Mutations in a minibinder designed against a clostridial acyl carrier protein

The starting design is a helical minibinder of 74 residues that lays its first helix across an acidic face of an acyl carrier protein from Clostridia. Every structure and outcome described here is a computed prediction, and none rests on a binding measurement.

Target sequence: MVLEKVKHILAEQFDVEEDNITAEMSIADDLGADSLDVVDLLMSIEDEFEIEVPDGEVDNIKTVGDLVNYIEEHM

Starting design: GPSRRERLVDRIADLAVRDVRRRNGGRLDVDLRDTSDDEVFRYLRRYLGMSEKKWGELSDAEKRRFLDRVRRYR

Predicted structure:
Amino acid sequence: MVLEKVKHILAEQFDVEEDNITAEMSIADDLGADSLDVVDLLMSIEDEFEIEVPDGEVDNIKTVGDLVNYIEEHM
Amino acid sequence: GPSRRERLVDRIADLAVRDVRRRNGGRLDVDLRDTSDDEVFRYLRRYLGMSEKKWGELSDAEKRRFLDRVRRYR
């Protein structure tokens, strides 16, 4: 499942419990990501799912759910 | 090819310039090639929201790579 793999990556990067991560959470506000964290996250996602996230899409990915939807649409 | 860390640095550099241009009508309002390393850093960090702690954790080589990359923009 894409969501479960994403939760695993987020849990490792942000040192949080997978079970506490929801699709509604904001990557910036709820997980505390700064711009370096977001790029690091997106590169981990690109490597895991073998997709590309162009820089123009970064502003459109704000929640965990946005990220999951993007992955599902481009994998 | 470039390492993962090098790709991260390049991508952050590209996004920094993109963010500044978005806020300034498509332009950089300074010529980064004529601007000191400290001034480039302060200019771009103002728009990125990257913490001083995380910037300080970059190696000297990584900081150099970032600065060289952003200076390729006009």

Binder L8 and I12 share a hydrophobic patch formed by target L36, V39 and M43. Along the same helix, binder R4, R11, R18 and R22 pair with surrounding carboxylates, while R7 and L15 add packing. A second group, binder L48, M50 and K54, meets the target from D34 to D37. Each mutant is made from, and compared with, the working design, meaning the best design up to that point.

L15A/R18V changes two residues of the first helix that lie against target D55, with R18 also forming a salt bridge to target D59. The mutant is a poorer predicted binder. Neither shorter side chain keeps a stable hold on the target, although binder R11 now touches target M43. Lost packing, the lost charge pair or both could be responsible.

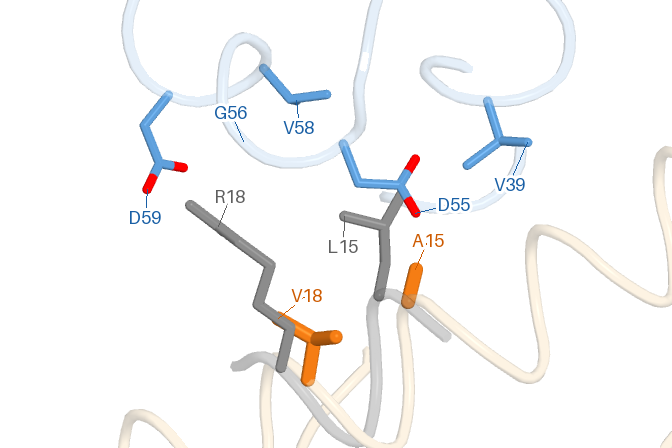
L15A/R18V near target V39, D55 and D59, with old side chains in gray, new ones in orange and target residues in blue. Throughout, dashed lines are the polar contacts of just the one model drawn; some don't hold up in repeat predictions, and the text doesn't count them.

G56D replaces a glycine in the binder's third helix that has no lasting contact with the target. Predicted binding is about the same, and the mutation is set aside. The aspartate also stays clear of the target, which probably explains the lack of effect.

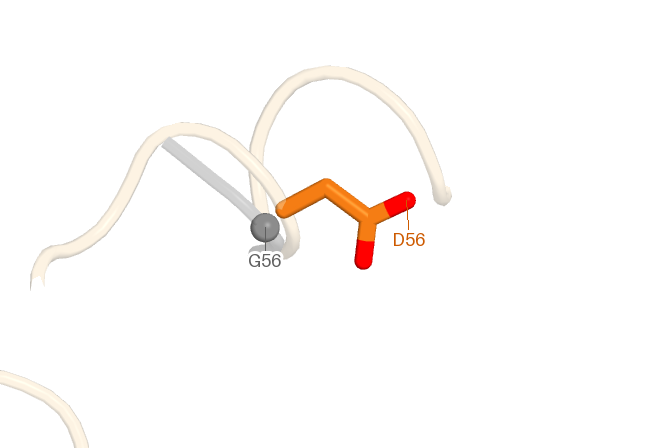
Binder G56D, with no target residue near enough to draw.

M50K/K54M exchanges a loop methionine resting on target L36 and a lysine that pairs with target D34 and D37. The result is a comparable predicted binder and is not kept. Binder K50 lies against target G32 and D34, while M54 takes up target L36 and makes a backbone hydrogen bond to D34. Binder L48 loses its bond to target S35, so gains and losses may cancel.

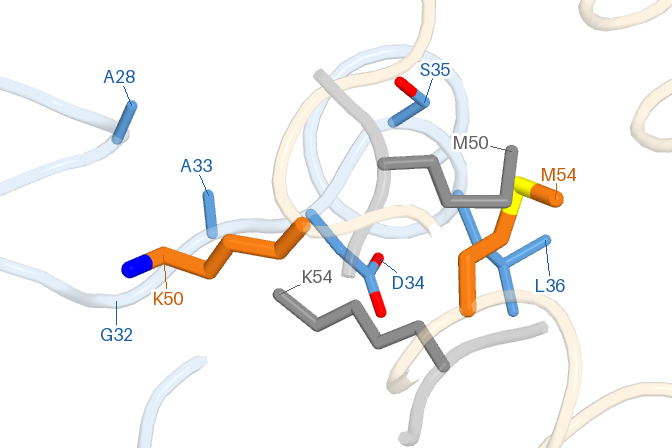
M50K/K54M near target G32, D34, S35 and L36, with the old binder superposed on the new pose.

M50K alone removes the same methionine from target L36 but leaves binder K54 in place. Again the mutant is neither a better nor a poorer predicted binder, and the working design stands. The new lysine finds no stable partner, suggesting that the methionine's contact contributes little.

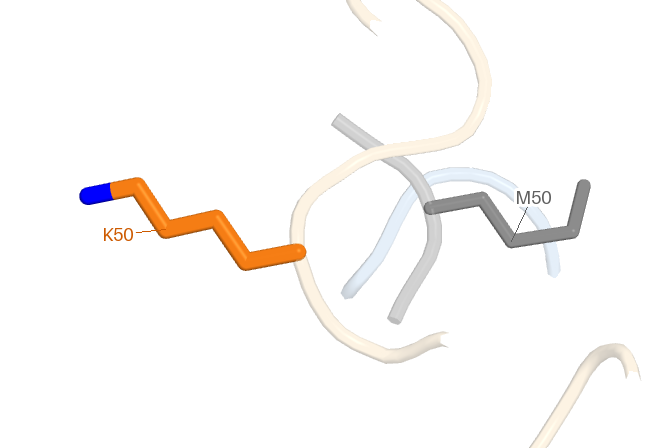
M50K with the old binder superposed on the new pose and no target residue within drawing range.

R7Y/R18Q replaces the arginine lying on target M43 and the one contacting target D55 and D59. This is a far poorer predicted binder, and it cannot be placed on the target with confidence. Removing two positive charges opposite an acidic surface is a plausible cause, as is a poor fit of the tyrosine ring.

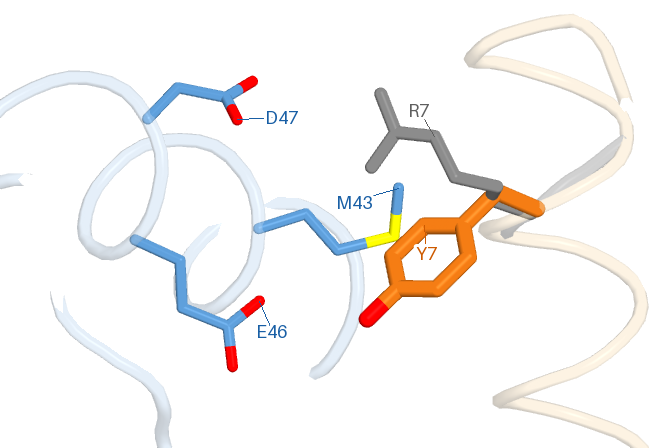
R7Y near target M43, E46 and D47, with the mutant superposed on the earlier pose.

In R4L/L8V, the original arginine bonds to target D40 and S44 and touches M43, and the original leucine sits against target V39, D40 and M43. Predicted binding is much poorer, with no reliable arrangement of the complex. Leucine cannot reproduce the arginine's polar bonds, and valine is shorter than leucine and less suited to a helix, so either mutation could do the damage.

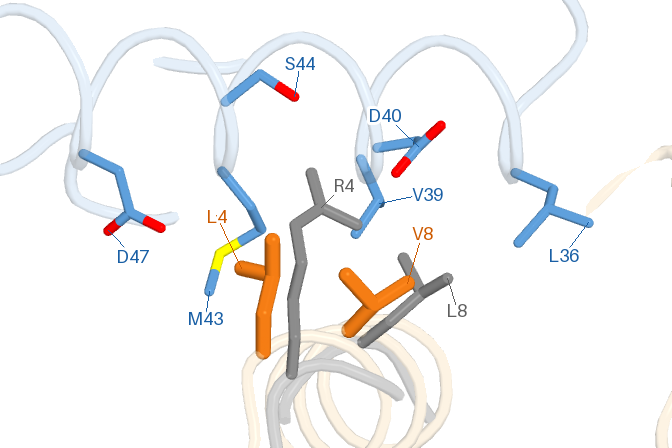
R4L/L8V beside target V39, D40, M43 and S44.

R18N/G49T alters the arginine at target D55 and D59 together with a loop glycine that only grazes target D34 and S35. The mutant is a similar predicted binder and is not carried forward. Binder N18 scarcely reaches target D55, and binder L15 loses its contact there. Binder T49 hydrogen-bonds to the side chain and backbone of target S35 as L48 lets go of it. Either the threonine compensates, or the R18 salt bridge is dispensable.

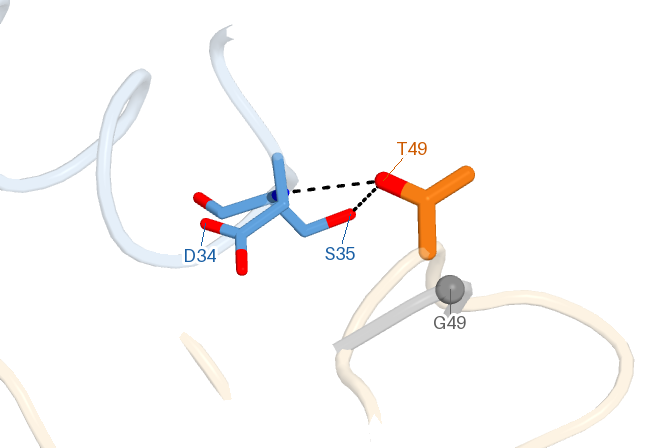
G49T beside target D34 and S35.

R11S/R22P changes two more arginines. Binder R11 rests on target V39, pairs with E46 and D55 and bonds to the backbone of V53, while binder R22 pairs with target D59. A far poorer predicted binder results, with no dependable position on the target. Serine is probably too short to sustain the R11 network, and proline may distort the helix as well as removing a charge.

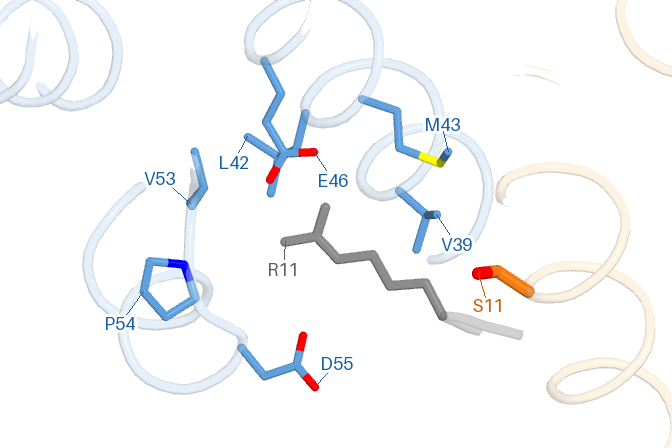
R11S among target V39, E46, V53 and D55.

R7K/L15S affects the binder residues lying on target M43 and D55, respectively. The pair makes a poorer predicted binder. Binder K7 only brushes target M43, which R11 now touches, and S15 has no stable contact. Both mutants that shorten L15 fare worse, hinting that its bulk is useful. Neither isolates it, however, and R18N/G49T loses the L15 contact at no net cost.

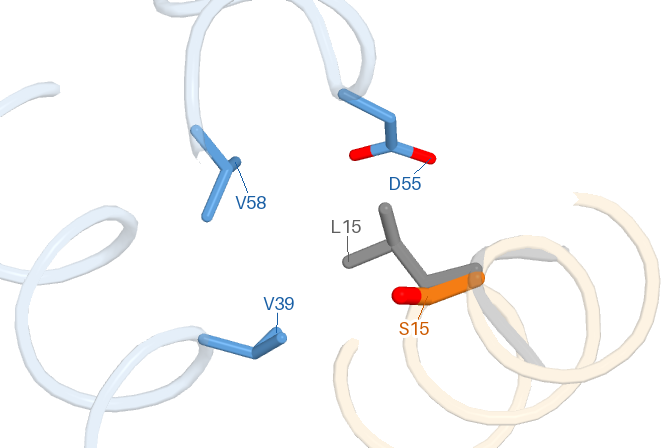
L15S near target V39, D55 and V58.

R7M/L8N changes neighbors that both touch target M43, with the leucine also covering target V39 and D40. The mutant is a much poorer predicted binder whose placement is uncertain. A polar asparagine would suit the hydrophobic patch badly, although the charge lost at binder position 7 may also matter.

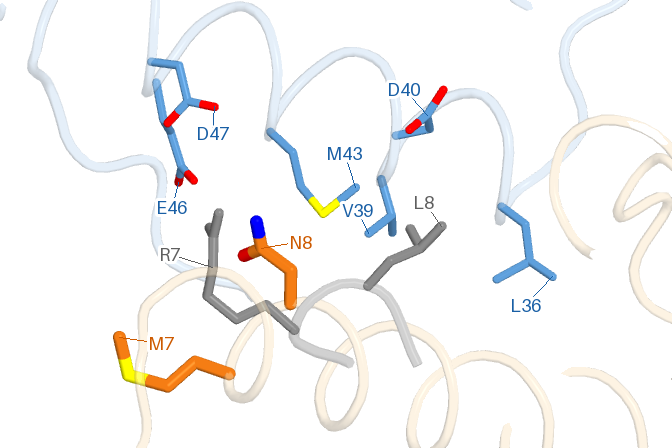
R7M/L8N near target L36, V39, D40 and M43.

I12L substitutes an isomer for the isoleucine that contacts target L36 and V39. It gives a better predicted binder and becomes the working design. Binder L12 lies on target S35 and L36, binder L8 extends to L36, and binder L48 gains a hydrogen bond between its backbone and that of S35. Binder R22 also settles against target D59. Leucine branches farther from the backbone and favors helices, which may let the surfaces seat more closely.

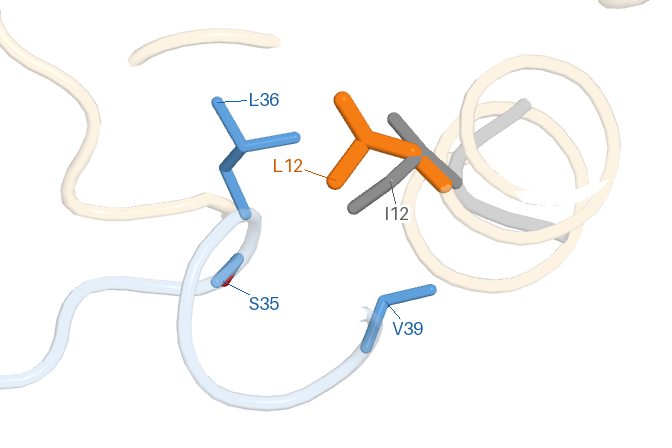
I12L beside target S35, L36 and V39.

D19L/G56D replaces a binder aspartate close to the like-charged target D59 and revisits the glycine outside the interface. This too is a better predicted binder, and both mutations are kept. Binder L19 makes only glancing contact with target S35 and D59, binder D56 has no stable contact, and binder M50 now reaches target D34. Since G56D alone is neutral in the starting design, relief of charge repulsion at position 19 is the likelier explanation.

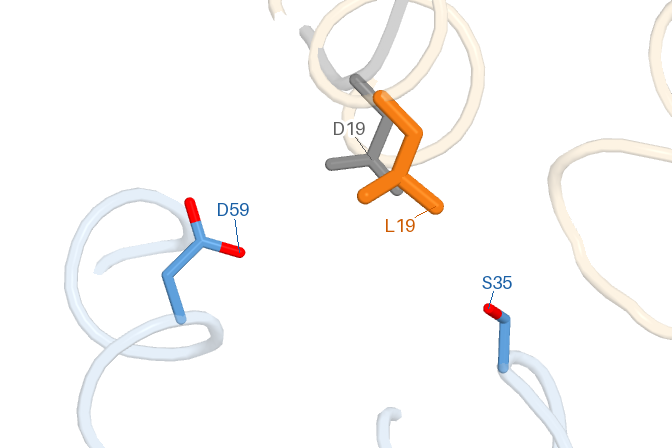
D19L near target S35 and D59.

G1S/L67F changes the binder's amino terminus and a residue in its fourth helix, neither in sustained contact with the target. As a predicted binder it roughly equals the working design, which is retained. Binder R11 picks up target M43, but both new residues remain off the interface, consistent with the neutral result.

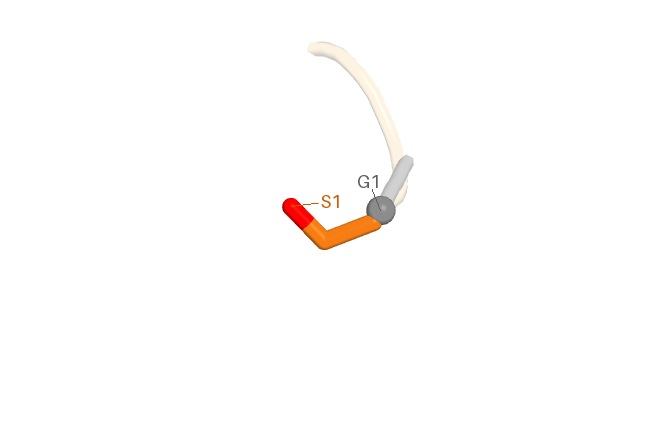
G1S, with no target residue close enough to show.

R18D/M50K replaces an arginine that now lies on target D55 and G56 and a methionine on target D34 and L36. The mutant is a far poorer predicted binder. It shifts on the target, leaving binder D18 without a stable contact and K50 just skimming target G32 and D37. Packing is also lost at target D34, S35 and D59. Because M50K alone and a mutant with uncharged N18 are both tolerated in the starting design, the likely problem is a negative charge facing target D55 and D59.

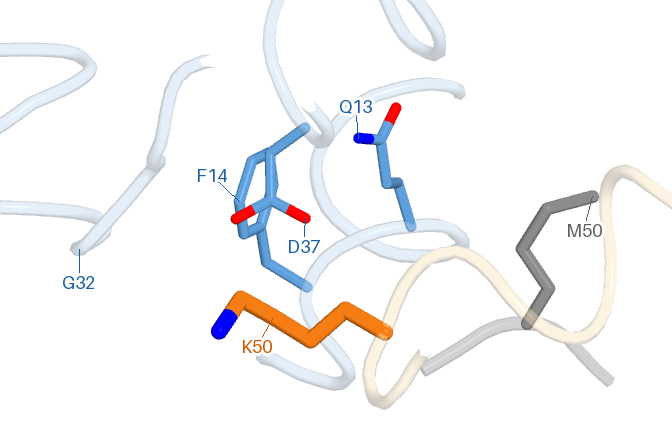
M50K near target Q13, F14, G32 and D37, with the old binder superposed on the new pose.

V30I/T35L alters two binder loop residues that have no persistent target contact. The outcome is a better predicted binder, and both mutations join the working design. Neither new side chain engages the target, and binder M50 loses its contact with target D34. The contacts do not explain the gain.

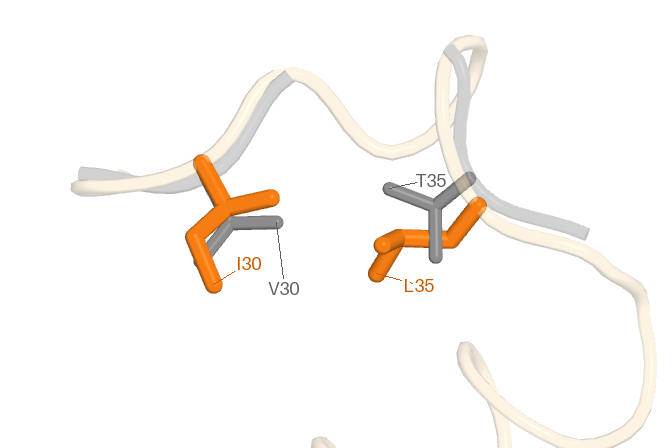
Binder V30I/T35L, with no target residue near enough to appear.

R4L/R7Y replaces two arginines that touch target M43, of which R4 also bonds to target D40 and S44. It yields a much poorer predicted binder, for which no trustworthy complex emerges. Binder L8 and R18 are intact here, so the result suggests that hydrophobic bulk cannot stand in for the charge and hydrogen bonds at this end of the helix.

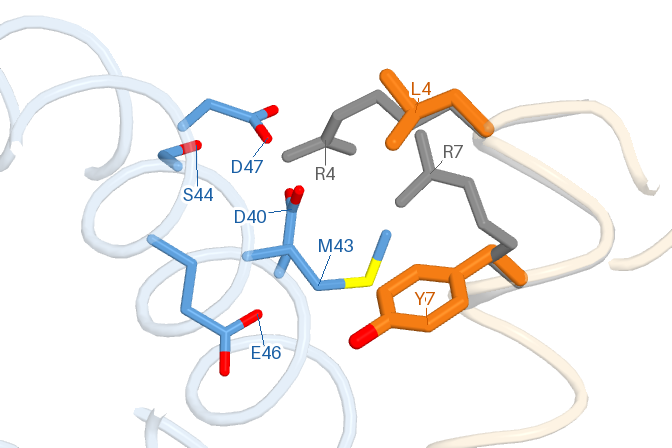
R4L/R7Y near target D40, M43, S44 and D47, with the mutant superposed on the earlier pose.

The best design overall is I12L/D19L/V30I/T35L/G56D, a far better predicted binder than the starting design, with a confidently modelled interface.

Final design: GPSRRERLVDRLADLAVRLVRRRNGGRLDIDLRDLSDDEVFRYLRRYLGMSEKKWDELSDAEKRRFLDRVRRYR

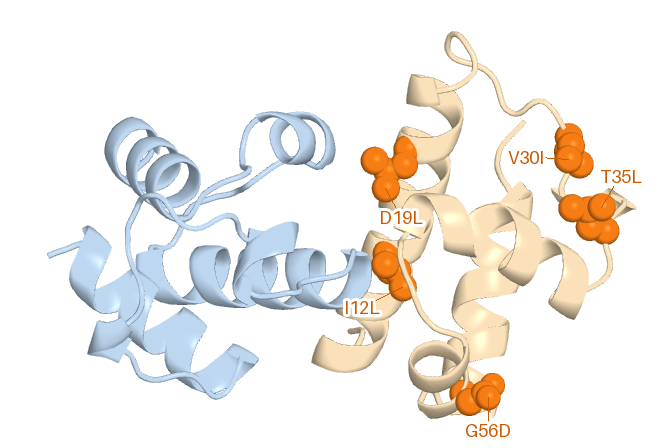
The final complex, with the target in pale blue, the binder in pale orange and side chains that differ from the start as orange spheres.

For this target, the predictions favor a helix with a hydrophobic center flanked by arginines. Leucines at binder positions 8 and 12 together cover target S35, L36, V39 and M43. Binder R4 pairs with target D40, R11 with target E46 and D55, and R22 with target D59, while binder R7 and R18 add packing. Outside this helix, the backbone of binder L48 holds target S35 and binder K54 meets target D34 and D37, in a region that tolerates some rearrangement.

The predictions disfavor acidic residues at binder positions 18 and 19, smaller or polar replacements for L8 and L15, and the removal of arginines in pairs from the first helix. Most of these preferences come from double mutants, so the share belonging to each position remains an inference.